# Mutating a minibinder against a DUF4249 family protein

The target is a DUF4249 family protein from unclassified Flavobacteriaceae, possibly a single domain of it: MKKNIFLISILFITIIFFNHCEKDDICLDGTPGTPRLIIRFFDADSIQKLKPTGALLVNKVNDSINLFVRKNIFGTDSISIPLDSNNDYTELKFYNNWGFENQNIDTLSFHYNRYDIYLNRACGFKGQFILKKDALPGYKTKGSWVKSYEIIKDSILDEKSMHLAIYH

The starting design is a 77-residue minibinder: SPEEKAKLMRDMMRMMELFMEELQHKQEAAERGELPIPYGYEGATPEQARRANAREDRNARRAMEQLKEMMREYLRQ

Predicted complex (target, then binder):
């Protein structure tokens, strides 16, 4: 009887030590993941001045199901866009005044180089991106709501400040 | 004009639909005892979610002022 209790106690202690010493396989909350592209919106006629969009929808091209990448039903001067970690580009439709009489749609394609950084066994890899010099090839000008853009920070390593300015 | 007034009414109703959608989204999260997550912020850290919510609240207040102005204009016509 006393031997069995002693052996069970030793086994329990060994299990605790084994778990403490071996590894941390849990991805802790608050660990920074793959950074999103931070876009801010400015007035094309006063490029220092933030200008919120109307109701904004950002969706994938050719998605017949409404899987929203970003949805700001009240308009915004800043959005966070997840980039495709499996391609060197991400192509999205930007609906300004989404669902209103004056709705306007632009298709933007963001082009970048992809890099993966190992975090740990539980969290795996974290993506990072570097925008190409011609980051938005083939965006439409004239007759659309996005008038121009400026790359503020081409290295997408965190979400602390904007990477791209859109003028409208 | 009757055409401008009708267009304004459609846009006001559209905006009210968006407010009702946002209200429903917040009520559903509250019933689960959770912080609402703005659309497109799935998987955000708690700090990212708080910042996103603060931005969305500011945007919602601006939209409400826009709706009030639309109602004033509608009543003028």
């Amino acid at each position: 009887m006393k031997k069995n209790i002693f052996l069970i106690s030793i086994l329990f202690i060994t299990i605790i030590f084994f778990n403490h010493c071996e590894k941390d396989d849990i991805c802790l909350d608050g660990t920074p993941g793959t950074p999103r592209l931070i876009i801010r919106f400015f007035d094309a006629d006063s490029i220092q001045k933030l200008k919120p969009t109307g109701a904004l929808l950002v969706n994938k091209v050719n998605d017949s199901i409404n899987l929203f990448v970003r949805k700001n039903i009240f308009g915004t001067d800043s959005i966070s866009i997840p980039l495709d970690s499996n391609n060197d580009y991400t192509e999205l439709k930007f609906y300004n005044n989404w669902g209103f009489e004056n709705q306007n749609i632009d298709t933007l394609s963001f082009h970048y180089n992809r890099y993966d950084i190992y975090l740990n066994r539980a969290c795996g890899f974290k993506g990072q991106f570097i925008l190409k010099k011609d980051a938005l090839p083939g965006y439409k000008t004239k007759g659309s709501w996005v008038k121009s853009y400026e790359i503020i920070k081409d290295s997408i390593l965190d979400e602390k400040s904007m990477h791209l300015a859109i003028y409208h | 004009s009757p055409e401008e007034k009708a267009k304004l009414m459609r846009d006001m109703m559209r905006m009210m639909e968006l407010f009702m959608e946002e209200l429903q989204h917040k009520q559903e999260a509250a019933e689960r005892g959770e912080l609402p997550i703005p659309y497109g912020y799935e998987g955000a850290t708690p700090e990212q979610a708080r910042r996103a919510n603060a931005r969305e609240d500011r945007n919602a207040r601006r939209a409400m002022e826009q709706l009030k102005e639309m109602m004033r204009e509608y009543l003028r016509q």

The binder has two helices joined by a loop. In the starting model, its F19, E22, N59, A60 and A63 gather around target F74, while its D11, R14, M15 and L18 lie against target F100. Both phenylalanines sit in target loops. Salt bridges link binder R10, E21 and R55 to target E101, K71 and D77, respectively, and the binder's loop runs past the target strand carrying R70 and K71.

Nothing here comes from a binding experiment; every structure and every effect is computed. Each mutant is built on and compared with the reference, the best design so far, which is initially the starting design.

1. D11E/E21R changes two acidic residues in helix 1. D11 rests against target F100 and E101 and hydrogen-bonds to the E101 backbone, while E21 pairs with target K71. Looking at this mutant, the predicted binding verdict is strongly unfavorable. It has no reliable bound arrangement, so its contacts are unknown. Arginine beside K71 would turn attraction into repulsion, and the longer glutamate may miss the backbone bond, but the two effects cannot be separated.

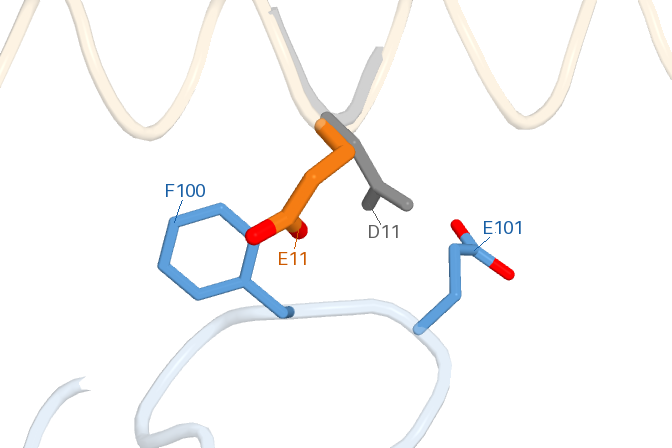
D11E laid onto the reference pose near target F100 and E101, with the old side chain gray, the new one orange and target residues blue. Here and below, any dashes link polar atoms that lie close in one sampled model; the discussion ignores those that don't recur across predictions.

2. R10K/P38Y/G40Y alters helix 1 and the loop. R10 forms the salt bridge to target E101, P38 has no lasting contact, and G40 grazes target V69 and R70. The thing to know about this trio is that it is predicted to weaken the interaction greatly. The model cannot place the mutant with confidence. A tyrosine may not fit where glycine lies close to the strand, and losing both glycine and proline could reshape the loop.

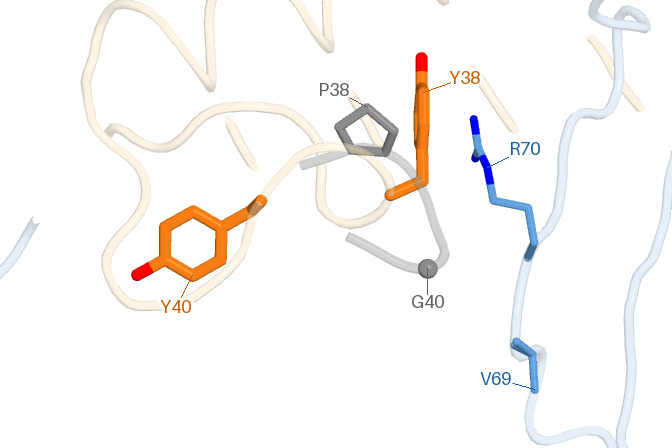
G40Y and P38Y superimposed on the reference pose, with target V69 and R70.

3. D11H/N59W replaces two residues that hydrogen-bond to the target backbone: D11 at E101, and N59, in helix 2, at G75. N59 also touches target F74 and T76. Taken as a pair, the mutations appear to disfavor modelled binding heavily. No dependable complex emerges. Short polar side chains suit a close approach to a backbone, and bulky rings plausibly cannot reproduce that geometry.

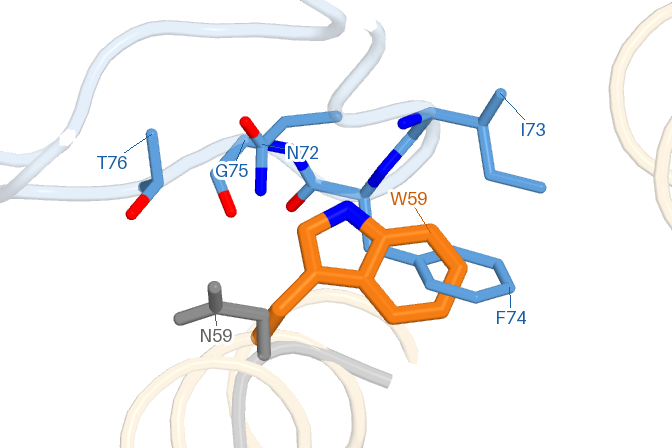
N59W overlaid on the reference pose, beside target residues N72 through T76.

4. G40N/Y41F changes neighboring loop residues, of which G40 brushes target V69 and R70 and Y41 leans on R70. The pair is predicted to render the binder far less potent at binding the target. Its position on the target becomes uncertain. The loop may need the backbone freedom of glycine, the hydroxyl of tyrosine, or both.

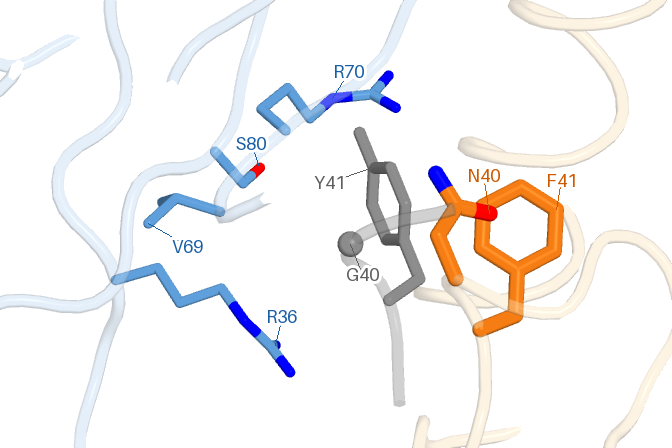
G40N and Y41F laid onto the reference pose, with target R36, V69, R70 and S80.

5. F19M/T45S replaces a helix 1 ring that sits against target F74 and a loop threonine with no regular target partner. This mutant is expected to be a much worse binder than the reference. It finds no convincing placement. Since only F19 is in steady contact, the likelier cause is that flexible methionine substitutes poorly for ring-against-ring packing, although T45S could affect the loop.

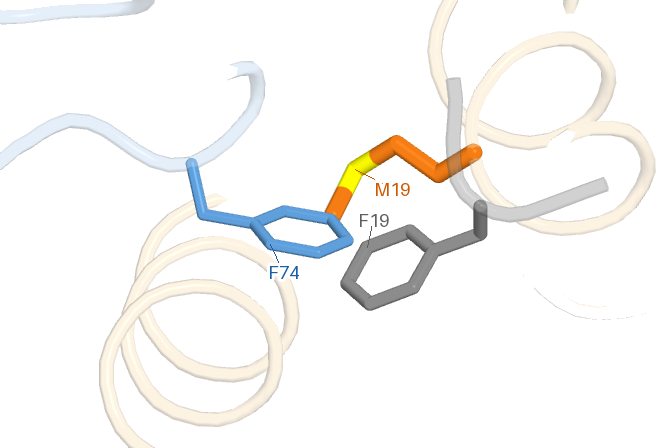
F19M superimposed on the reference pose next to target F74.

6. R10H/E22L changes two helix 1 residues, the arginine paired with target E101 and the glutamate lying against target F74. For this pair, the computed verdict on binding is sharply unfavorable. There is no trustworthy complex to inspect. Histidine is shorter than arginine and mostly uncharged, so it probably gives up the salt bridge; the part played by leucine is unclear.

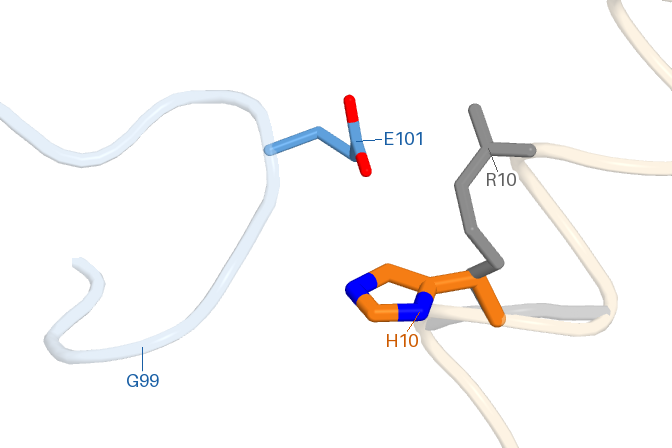
R10H overlaid on the reference pose, with target G99 and E101.

7. E22F/I37Y/N59D spans both helices and the loop. E22 and N59 flank target F74, N59 also bonds to the target G75 backbone, and I37 makes no consistent contact. The point to note is that the predicted interaction weakens greatly. The binding geometry is left unresolved. Aspartate lacks the amide hydrogens of asparagine and could not donate a bond to a backbone carbonyl, which makes N59D one reasonable suspect.

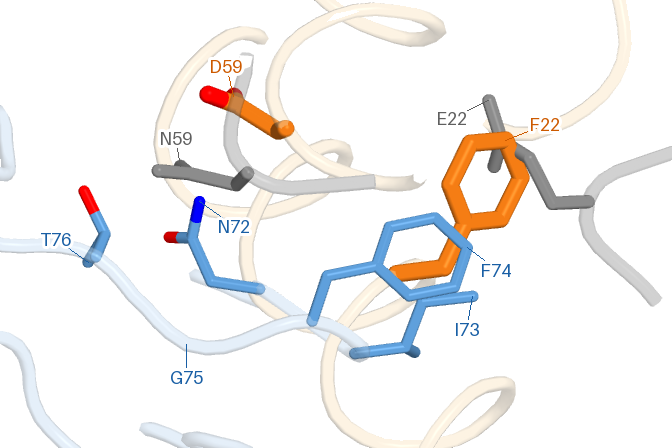
N59D and E22F laid onto the reference pose, beside target residues N72 through T76.

8. M12I/R55S changes one residue in each helix. M12 has no persistent target contact, while R55 touches target S78 and forms a salt bridge with target D77, but also sits near the positive target R40. Taken together, the mutations appear to favor binding in the model. Neither new residue contacts the target steadily, and binder N59 stops packing against target G75 while keeping its hydrogen bond. Relief of the repulsion from R40 may outweigh the lost bridge, though I12 could also help within the binder. Both mutations are carried forward in the new reference.

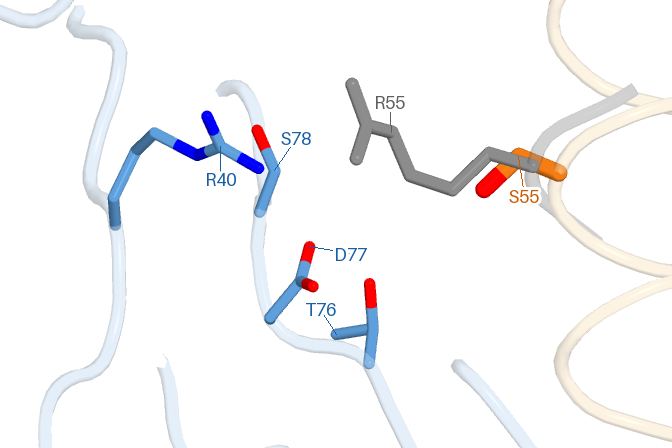
R55S with target R40, T76, D77 and S78.

9. D11H/E21F/Y41D replaces three polar contacts. D11 bonds to the target E101 backbone, E21 pairs with target K71, and Y41, in the current reference, lies on target R70 and hydrogen-bonds to it and to S80. The combination renders the binder far less potent in the prediction. No well-defined complex forms. Phenylalanine cannot make a salt bridge and aspartate lacks the reach and flat surface of tyrosine, so several losses probably add up.

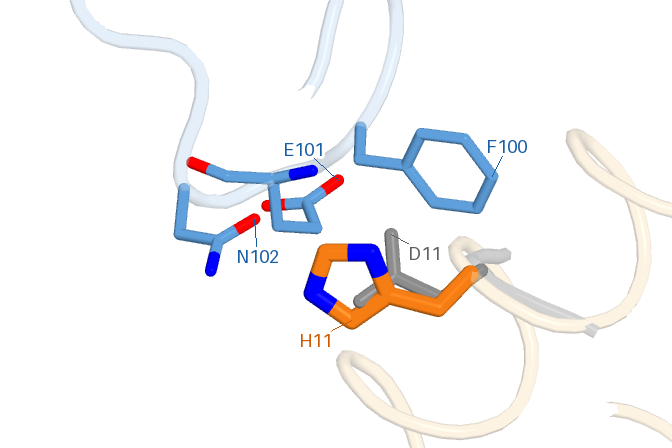
D11H superimposed on the reference pose, with target F100, E101 and N102.

10. F19M/E22F/Y41P changes two helix 1 neighbors of target F74 and the loop tyrosine that engages target R70 and S80. The mutant is modelled as a much poorer binder than the reference. Where it would sit is unclear. Proline removes both the aromatic ring and the hydroxyl while constraining the loop, and F19M may again weaken the packing around target F74.

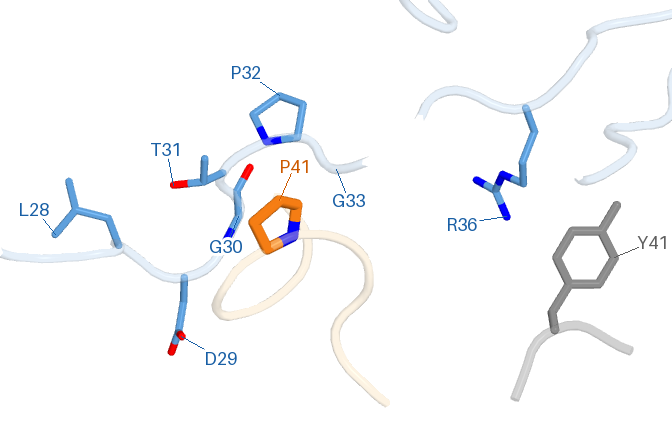
Y41P overlaid on the reference pose, with target residues L28 through G33 and R36.

11. L35P/Y39G lies wholly in the loop. L35 has no stable target contact, whereas Y39 spreads across target F68, K71 and I73. Here the predicted binding verdict is very unfavorable. G39 only skims target F68 through K71. Binder R51 gains a salt bridge to target E159 and N59 a hydrogen bond to target T76, but K7 loses its contact with target E101 and D11 its backbone bond there. Such distant changes suggest that the binder shifts, perhaps because proline alters a loop that has also lost its tyrosine. Neither mutation can be blamed alone.

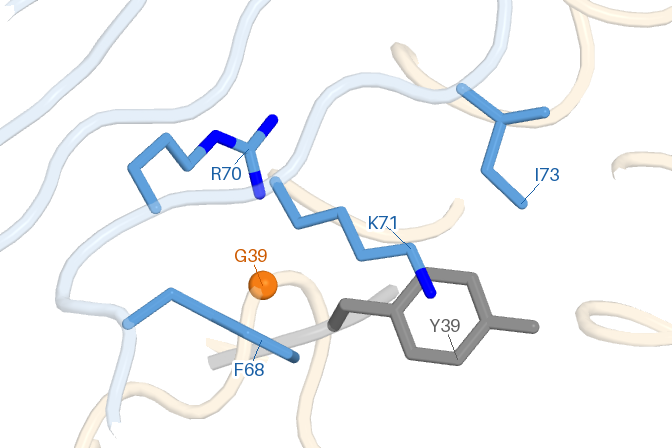
Y39G with target F68, R70, K71 and I73.

12. E56H/N59M replaces two helix 2 residues that hydrogen-bond to the target, E56 to N72 and N59 to the G75 backbone. What matters about this pair is that it severely weakens the computed interaction. The model settles on no clear placement. Methionine cannot supply the hydrogen bond of asparagine, in line with the tryptophan and aspartate mutants at this position, though E56H may contribute.

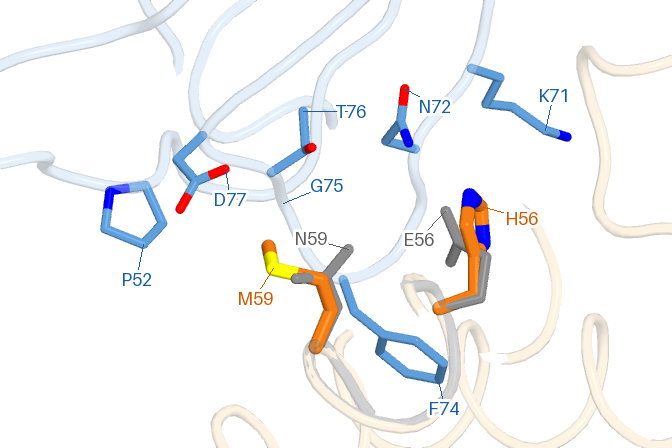
N59M and E56H laid onto the reference pose, with target residues including N72, F74, G75 and T76.

13. L18F/Y41H changes the helix 1 leucine that contacts target I73 and F100, along with the tyrosine bonded to target R70 and S80. Considered together, these appear to disfavor predicted binding strongly. F18 keeps the old contacts and adds target A55 and W98, but H41 no longer holds on to the target. Binder R14 also loses a hydrogen bond to the target W98 backbone, and Y39 leaves target F68. The extra hydrophobic contact apparently fails to repay these losses, and the larger ring may itself displace its neighbors.

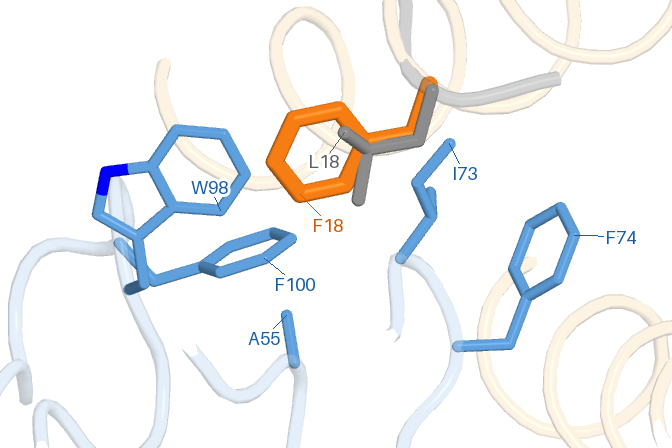
L18F among target A55, I73, F74, W98 and F100.

14. F19Y/Q48A/A60V enlarges F19 and A60, which meet target F74 from different helices, and trims Q48, which lightly touches target R36. These mutations are expected to make the binder much less potent. Y19 and V60 still meet target F74, A48 has no steady partner, and N59 gains contact with target T76. The contacts do not explain so large a drop; crowding around the target ring is one possibility.

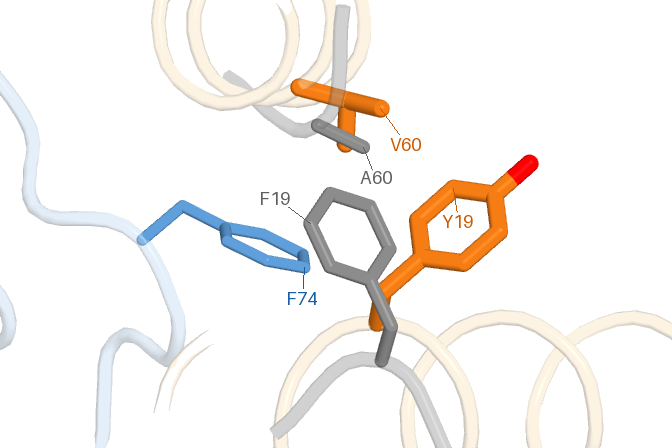
F19Y and A60V beside target F74.

15. D11E/F19M/H25E lies entirely in helix 1. D11 engages target F100 and E101, F19 meets target F74, and H25 has no sustained contact. The mutant is predicted to be a far worse binder than the reference. Its bound position is too uncertain to interpret. D11E and F19M have each appeared in unfavorable mutants already, and together they may disturb the packing at both target phenylalanines.

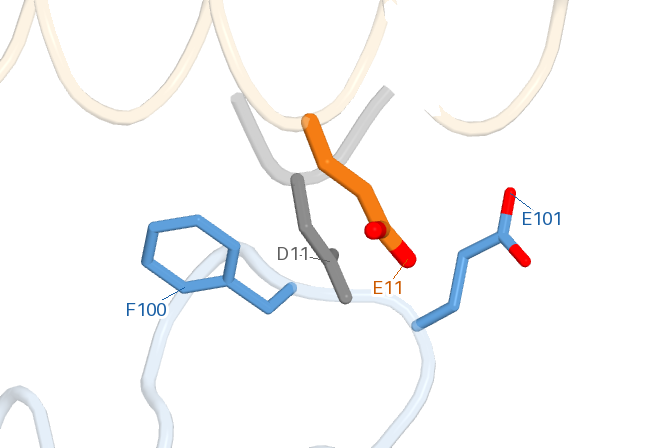
D11E with target F100 and E101.

16. R14Q/L18M changes two helix 1 residues that touch target F100. R14 also contacts target G99 and bonds to the W98 backbone, while L18 reaches target I73. Looking at this pair, the computed binding verdict is unfavorable. Q14 keeps the packing without the hydrogen bond, and M18 adds target W98. Binder N59 gains contacts with target G75 and T76, but the K7 contact and D11 bond to target E101 disappear. Arginine may help hold this end of the helix against the target loop.

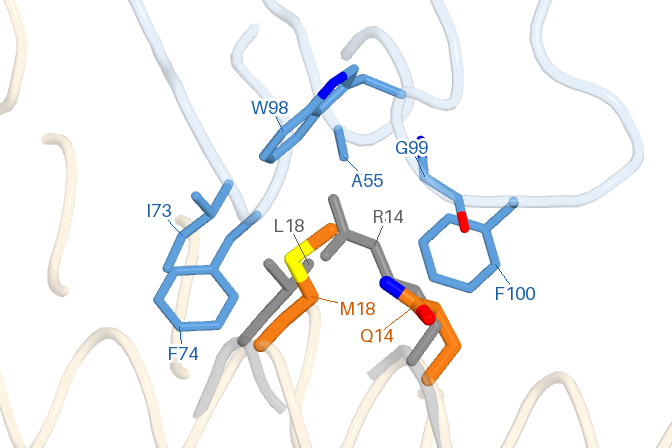
L18M and R14Q with target A55, I73, F74, W98, G99 and F100.

17. E22Y/Y39G/Y74F changes both helices and the loop. E22 lies against target F74, Y39 covers target F68, K71 and I73, and the binder's own Y74 has no regular target contact. The thing to know about this trio is that it strengthens the predicted interaction, making it the new reference. Y22 stays against target F74, G39 forms a backbone-to-backbone hydrogen bond with target K71, and binder F74 remains off the interface. Binder Y41 and Q48 gain hydrogen bonds to target N72 and R36, respectively. Glycine may let the loop approach the strand while Y22 adds aromatic packing. Because Y39G fares badly alongside L35P, any benefit seems to depend on the accompanying mutations.

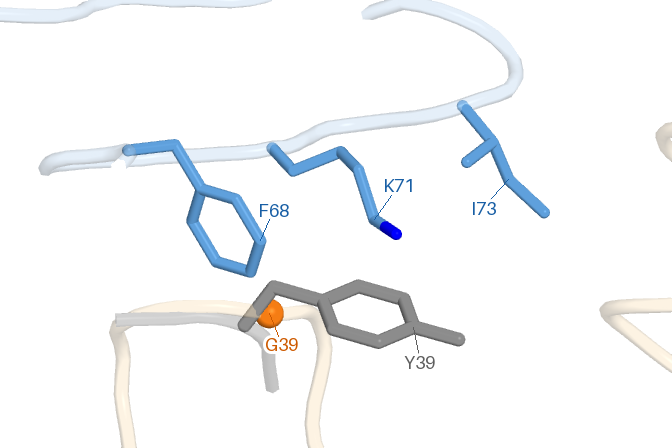
Y39G with target F68, K71 and I73.

The best design overall carries M12I/E22Y/Y39G/R55S/Y74F, has a confidently modelled interface and is predicted to bind far better than the start: SPEEKAKLMRDIMRMMELFMEYLQHKQEAAERGELPIPGGYEGATPEQARRANASEDRNARRAMEQLKEMMREFLRQ

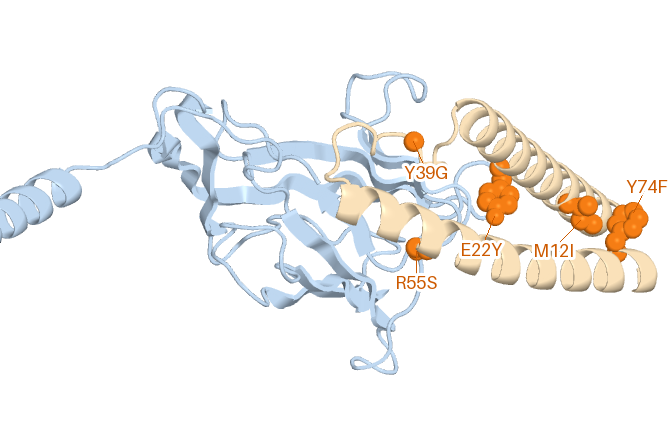
The whole final complex, with the target pale blue, the binder pale orange and side chains that differ from the start as orange spheres.

The predictions favor a binder that packs closely around target F74 and F100. Target F74 is best served by aromatic residues at binder positions 19 and 22, with small alanines at 60 and 63. Target F100 takes the aliphatic M15 and L18, along with D11 and R14. Polar side chains of the right length appear to fix this packing in place: binder D11, R14 and N59 bond to the target backbone, while R10 and E21 complement target E101 and K71. Along the target strand, the favored loop has glycines at 39 and 40 for backbone hydrogen bonds and a tyrosine at 41 offering both ring and hydroxyl.

The predictions argue against replacing binder D11, F19, Y41 or N59, adding bulk at 18, 40 or 60, introducing new loop prolines, or keeping a positive charge at 55 near target R40. Since every mutant combines mutations, these preferences for individual positions remain inferences.